# Substitutions in a minibinder for a phosphopantetheine-binding protein

The target is a phosphopantetheine-binding protein from an unclassified Streptomyces.

Target sequence: MGIHHMSDSYPAITKILTETFGVDPEEVHPEATFDSLSLDSLSLAELSLLVEERTGQRLEDLPPTATLTDAVQALDRLTSGAPDVAAPGGTER

Starting binder: SLVIEAKALFRVEDGVITPIMVERSPEAKKILSEEDVINLGIDLIRNELGGIQKVEVAGRSWTALVKIRYTELKEENGKPTLLARVDMILRLNN

In silico complex, binder last:
Amino acid sequence: MGIHHMSDSYPAITKILTETFGVDPEEVHPEATFDSLSLDSLSLAELSLLVEERTGQRLEDLPPTATLTDAVQALDRLTSGAPDVAAPGGTER
Amino acid sequence: SLVIEAKALFRVEDGVITPIMVERSPEAKKILSEEDVINLGIDLIRNELGGIQKVEVAGRSWTALVKIRYTELKEENGKPTLLARVDMILRLNN
């Protein structure tokens, strides 16, 4: 299982949570929701901007009920989560 | 007495401070416009005025607790772009 290839989104997001928003690392779990971590709408906007800068991908507006897993999965789809696409024959259309 | 909250996020680049987002507590929405919060936030950033401040806004005098946090968003050719978050708790003065 290639954890190294899947994890870049996870540390990018969790680092911001702990360093910028002061979230206790002990509270950073895959099932935590943003509102359970006391992030407000400004924090979510700030997170989106920082994530975009670090990864090149715009994290779409997430509801405060979204989990950390939801955010990581959304970002993974944007950065490297595409299926094994030979240029033709993907699931596109 | 009356206590209200306001928060704003700004982009700071090349000495230009640009608002990104403003939030006001429910009571603050009745008293402060978004423009009031933006102008106050810009003044606080320009003058580096964190901590306890006396401010006049919306025709009233307030004692504000101000927290300003900077995060480097990016750096291009030695020119940083910062995000500045200003959190304000304002208590109406007598």

Every structure here, and every gain, loss or neutral effect, is computed rather than measured.

## L9A+R11Q+K74G

Problem: Is the starting binder with L9A+R11Q+K74G predicted to be stronger, weaker or unchanged?

Solution: Much weaker, with no reliable placement on the target. Binder Leu9 (strand 1) packs against target Leu42 and Glu46, and binder Lys74 (strand 4) against target Glu53, while Arg11 has no steady partner. Shrinking both contacting side chains probably removes packing, though their effects cannot be separated. The starting binder remains the working design.

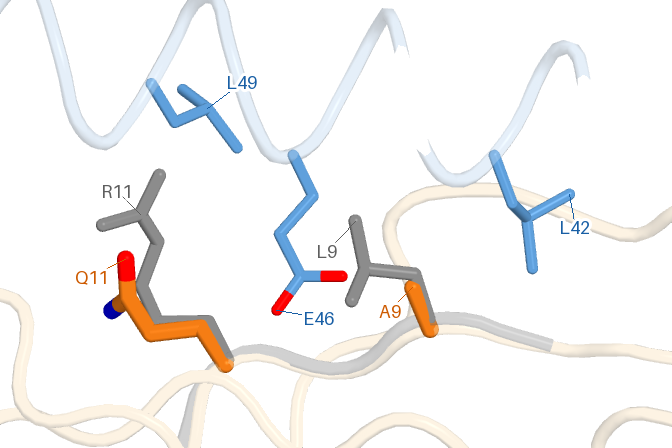
L9A and R11Q, overlaid on the earlier pose near target Leu42, Glu46 and Leu49, with old side chains gray, new ones orange and target residues blue. Each close-up shows one of several predicted models, with close polar atoms joined by dashes; only those that persist from model to model count as bonds in the text.

## L9F+E23D+E72M

Problem: True or false: L9F+E23D+E72M barely changes predicted binding.

Solution: False; it deteriorates sharply, and the pose becomes uncertain. Binder Glu23 (strand 2) hydrogen-bonds to target Ser41 and lies against Leu42; binder Glu72 (strand 4) only grazes the target. Aspartate may fall short, or phenylalanine may crowd position 9.

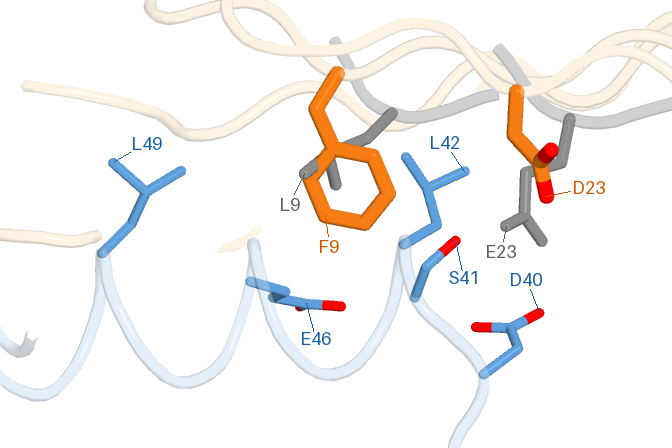
L9F and E23D beside target Asp40, Ser41, Leu42, Glu46 and Leu49.

## K7D

Problem: Would K7D compromise the binder's predicted hold?

Solution: Yes, severely, leaving no dependable pose. Binder Lys7 (strand 1) forms a salt bridge with target loop residue Asp40 and packs against Leu42. Aspartate probably turns that attraction into repulsion.

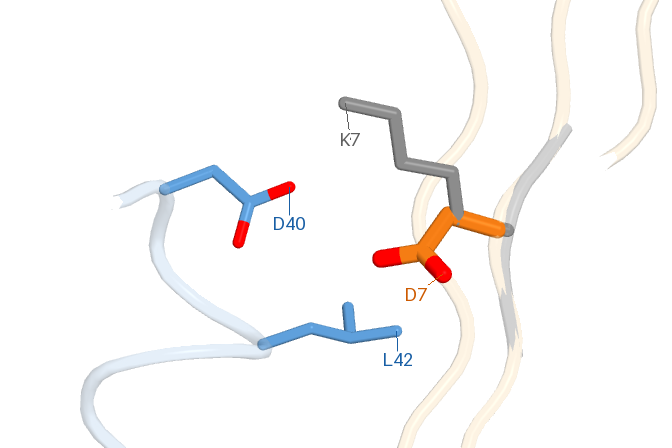
K7D, overlaid on the earlier pose near target Asp40 and Leu42.

## I20T+E72Y+L73Y

Problem: Is I20T+E72Y+L73Y expected to reinforce the interaction?

Solution: No, to undermine it greatly, with no convincing pose. Binder Ile20 (strand 2) rests on target Leu49, and binder Leu73 (strand 4) on target Leu49, Leu50 and Glu53. Polar threonine or bulky tyrosine may suit this largely hydrophobic helical patch poorly.

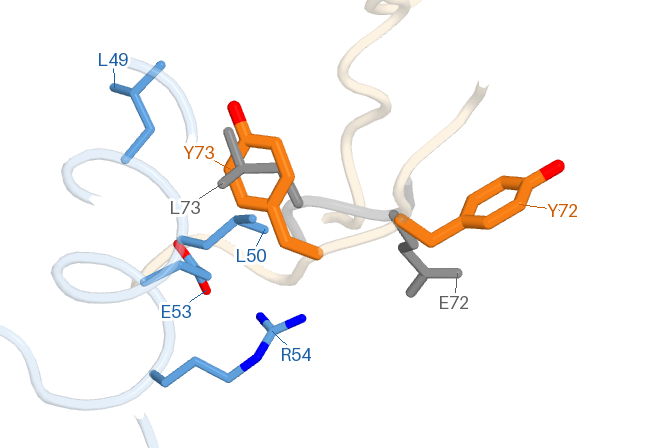
L73Y and E72Y, overlaid on the earlier pose near target Leu49, Leu50, Glu53 and Arg54.

## K7L+E23V+K74R

Problem: In what direction, if any, does K7L+E23V+K74R move predicted binding?

Solution: Downward. Binder Arg74 gains a salt bridge with target Glu53, but Leu7 and Val23 cannot keep the polar bonds to target Asp40 and Ser41, and only brush Leu42. The losses seem to outweigh the gain.

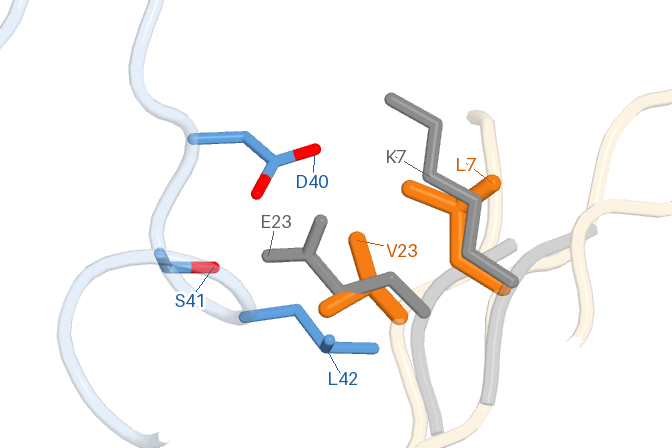
E23V and K7L beside target Asp40, Ser41 and Leu42.

## L83A

Problem: Sort L83A by its prediction: stronger binder, weaker binder or no change.

Solution: Weaker binder. Binder Leu83 (strand 5) packs against target Leu49 and Leu50, whereas alanine merely grazes Glu46. A methyl group is probably too small to cover the two leucines.

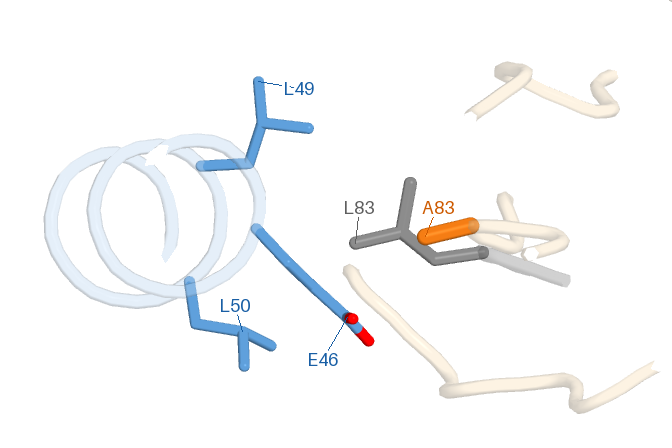
L83A beside target Glu46, Leu49 and Leu50.

## A8V+R11H+T71V

Problem: True or false: A8V+R11H+T71V has little effect on modelled binding.

Solution: False; it falls steeply, and no trustworthy pose emerges. Binder Thr71 (strand 4) lies against target Leu50, while Ala8 and Arg11 (strand 1) make little contact. Valine resembles threonine in shape but lacks its hydroxyl; these contacts do not explain so large a drop.

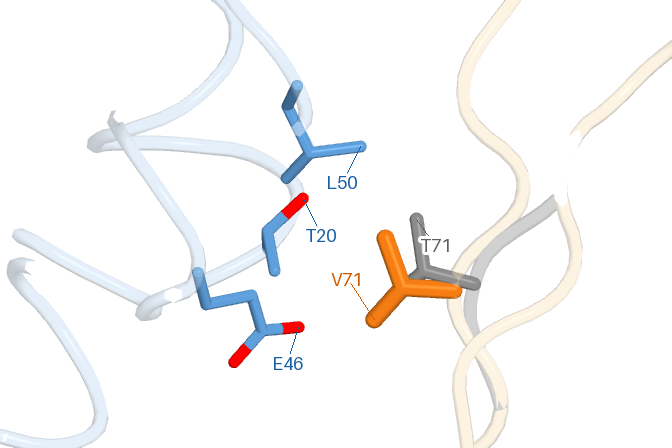
T71V, overlaid on the earlier pose near target Thr20, Glu46 and Leu50.

## L73N

Problem: Is L73N predicted to loosen the binder's hold?

Solution: Yes, drastically, with no reliable docking. Besides its packing, binder Leu73 makes a backbone hydrogen bond to target Arg54. Asparagine is similar in size but polar, suggesting that target Leu49 and Leu50 need a hydrophobic partner here.

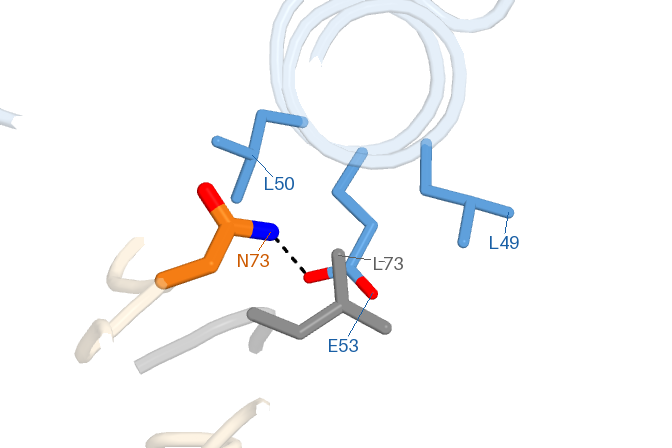
L73N beside target Leu49, Leu50 and Glu53.

## K7D+L9F+L73I

Problem: Does K7D+L9F+L73I reinforce the modelled interaction?

Solution: No, it badly undermines it, leaving the pose unresolved. K7D, which again sets an acid near target Asp40, does that much alone, so little can be concluded about binder Phe9 or Ile73.

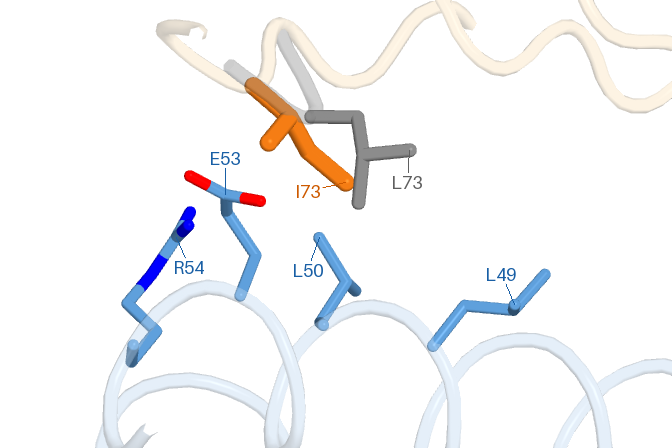
L73I, overlaid on the earlier pose near target Leu49, Leu50, Glu53 and Arg54.

## M21Q

Problem: Which way, if any, does M21Q shift predicted binding?

Solution: Upward. Binder Met21 (strand 2) packs against target Leu42 and Ala45, and glutamine keeps only Leu42. The contacts do not explain the gain, though an amide may suit a partly exposed site. M21Q joins the working design.

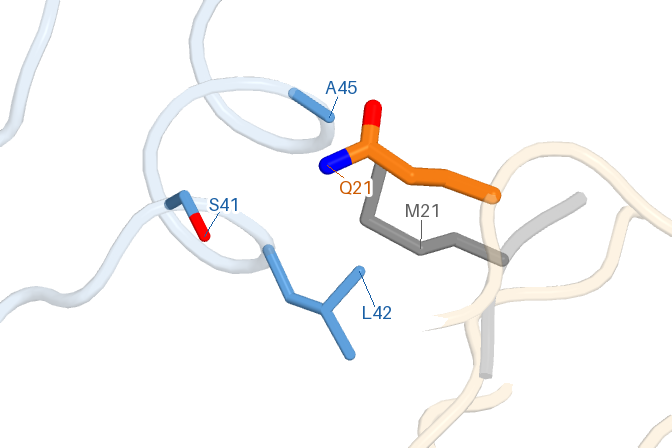
M21Q beside target Ser41, Leu42 and Ala45.

## I20S

Problem: Does I20S give a predicted stronger binder, a weaker one or no change?

Solution: A far weaker one. Serine hardly reaches target Leu49, where binder Ile20 packs, and binder Leu83 loses a contact with target Glu46 present in the working design. Hydrophobic bulk at position 20 apparently helps seat the binder.

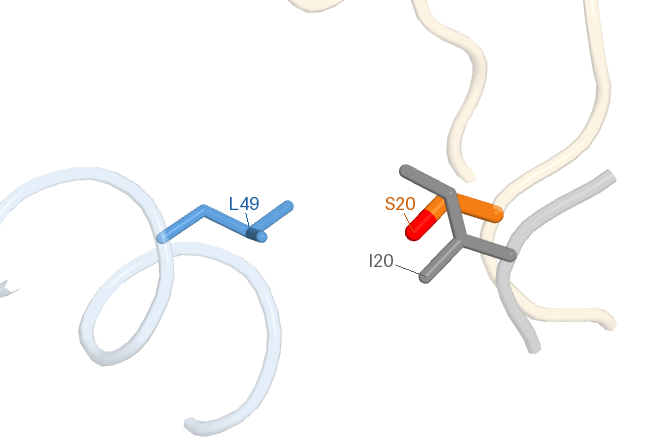
I20S beside target Leu49.

## E23S+L73K+R85N

Problem: True or false: E23S+L73K+R85N leaves predicted binding nearly unchanged.

Solution: False; it worsens greatly, with no credible pose. Binder Arg85 (strand 5) forms a salt bridge with target Asp40, hydrogen-bonds to Ser43 and packs against Leu42. Short, neutral asparagine is unlikely to do all three, but shortening Glu23 or putting a charge at position 73 could also be responsible.

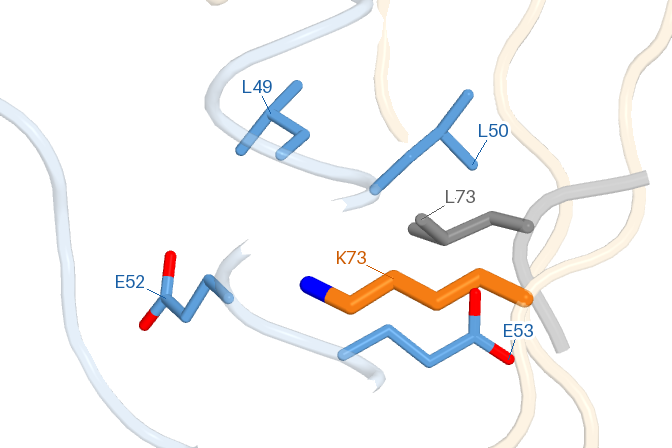
L73K beside target Leu49, Leu50, Glu52 and Glu53.

## E72F+L73M+L83Q

Problem: Would E72F+L73M+L83Q be expected to compromise the hold?

Solution: Yes, considerably. Binder Met73 keeps leucine's contacts and Phe72 adds a backbone hydrogen bond to target Arg54, but Gln83 gives up the packing against target Glu46, Leu49 and Leu50. Target Glu46 gains a salt bridge with binder Arg85 and loses a hydrogen bond with Thr71, while binder Leu9 leaves target Ala45. Polar Gln83 is a plausible cause, though it is not tested alone.

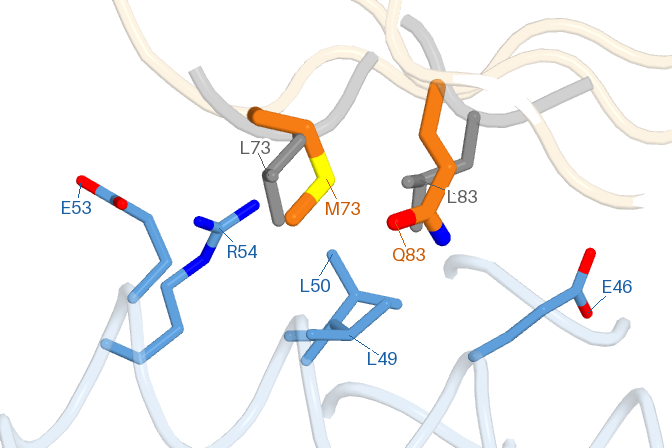
L73M and L83Q beside target Glu46, Leu49, Leu50, Glu53 and Arg54.

## L83I

Problem: Is L83I predicted to strengthen the interaction?

Solution: No, to leave it about as is. Like leucine, binder Ile83 packs against target Glu46, Leu49 and Leu50, so hydrophobic bulk seems to matter more than branching. The working design keeps Leu83.

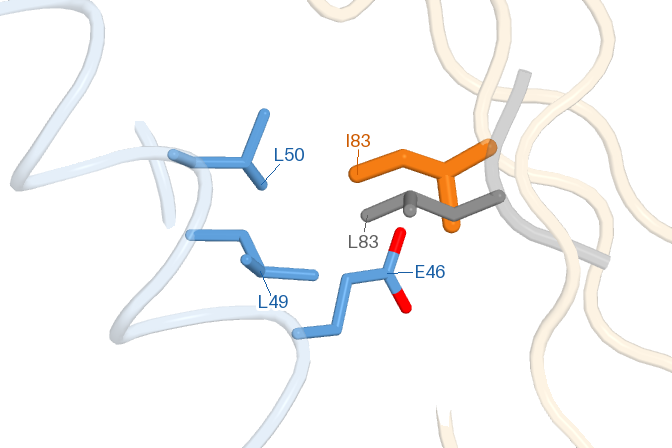
L83I beside target Glu46, Leu49 and Leu50.

## E23H

Problem: In what direction, if any, does E23H move computed binding?

Solution: Downward. Histidine loses binder Glu23's hydrogen bond to target Ser41 and its packing against Leu42, and binder Lys7 also slips off Leu42. The rigid ring may be unable to reach a partner.

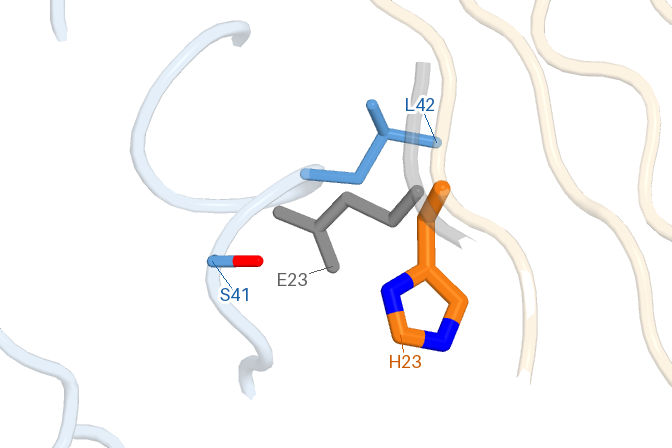
E23H beside target Ser41 and Leu42.

## K7A+E23Q+I89T

Problem: Classify the prediction for K7A+E23Q+I89T: stronger, weaker or no change.

Solution: Stronger. Binder Ala7 gives up the salt bridge with target Asp40, but binder Gln23 now hydrogen-bonds to Asp40 and packs against it and Leu42. Position 89 (strand 5) has no steady contact before or after. Removing a negative charge near Asp40 may help, though no substitution can be credited alone. All three enter the working design.

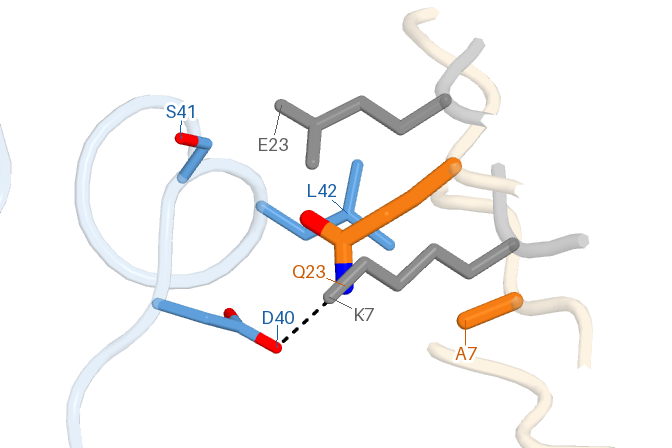
E23Q and K7A beside target Asp40, Ser41 and Leu42.

## Q23N

Problem: True or false: Q23N changes predicted binding very little.

Solution: True. Binder Asn23 hydrogen-bonds to target Ser41 instead of Asp40 and still packs against Leu42. Either amide apparently finds a partner, and the working design keeps Gln23.

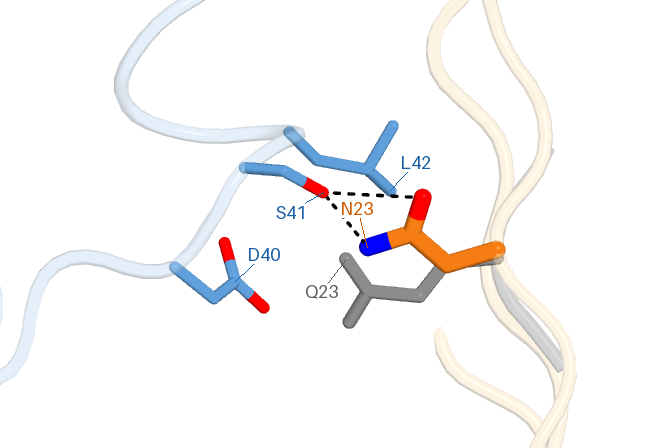
Q23N beside target Asp40, Ser41 and Leu42.

## Q21I+Q23S+L73K

Problem: Does Q21I+Q23S+L73K compromise the modelled hold?

Solution: Yes, heavily, and the pose is unreliable. The variant replaces two binder glutamines that touch target Leu42 and sets a charge by target Leu49 and Leu50. Lys73 is a suspect, given the L73N result, but it never appears without Ser23.

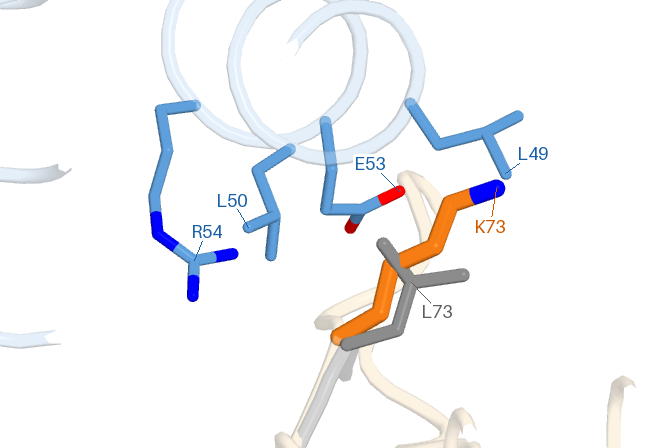
L73K, overlaid on the earlier pose near target Leu49, Leu50, Glu53 and Arg54.

## L83I

Problem: With K7A+E23Q+I89T in place, is L83I expected to reinforce the interaction?

Solution: No, it again makes little difference. Binder Ile83 matches leucine's packing against target Glu46, Leu49 and Leu50, and Leu83 stays.

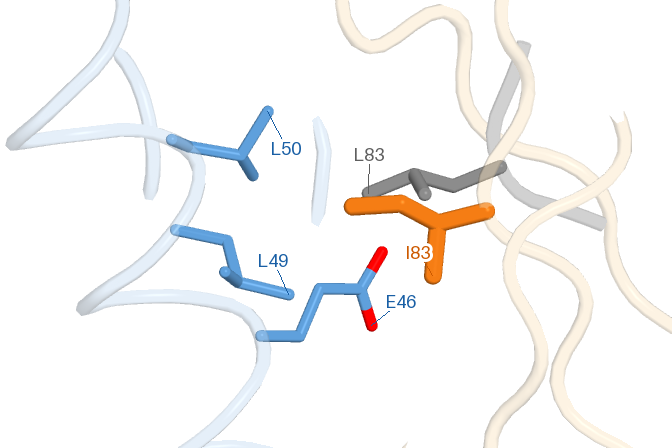
L83I beside target Glu46, Leu49 and Leu50.

## The final design

The best design carries K7A+M21Q+E23Q+I89T. It is predicted to bind far better than the starting binder, with a confidently modelled interface.

Final sequence: SLVIEAAALFRVEDGVITPIQVQRSPEAKKILSEEDVINLGIDLIRNELGGIQKVEVAGRSWTALVKIRYTELKEENGKPTLLARVDMTLRLNN

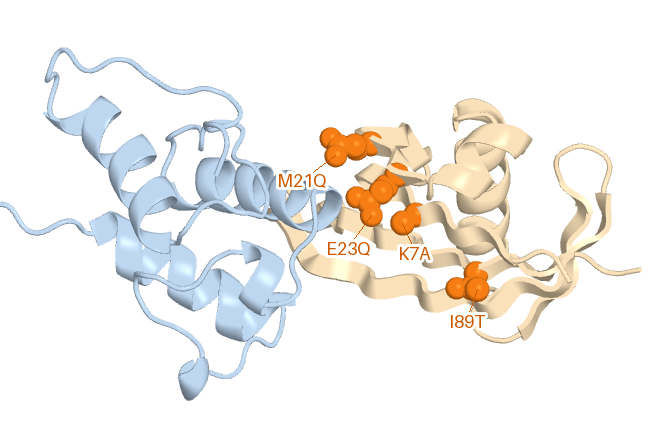
The final complex, with the target pale blue, the binder pale orange and side chains that differ from the start as orange spheres.

## What this target wants

The predictions favor hydrophobic cover for target Leu49 and Leu50, supplied by binder Ile20, Leu73 and either leucine or isoleucine at 83. They disfavor small or polar replacements here, most clearly I20S, L73N and L83A.

Around target Asp40, Ser41 and Leu42, they favor glutamine at binder position 21 and glutamine or asparagine at 23. Aspartate at 7 and histidine at 23 are disfavored, while the Lys7 salt bridge is dispensable alongside E23Q+I89T.

The final model also supports keeping contacts that no single substitution tests. Binder Arg85 pairs with target Asp40 and Ser43, and target Glu46 receives a salt bridge from binder Arg69, a hydrogen bond from Thr71 and packing from Leu9. Binder Lys74 lies against target Glu53, and binder residues 72 and 73 make backbone hydrogen bonds to target Arg54.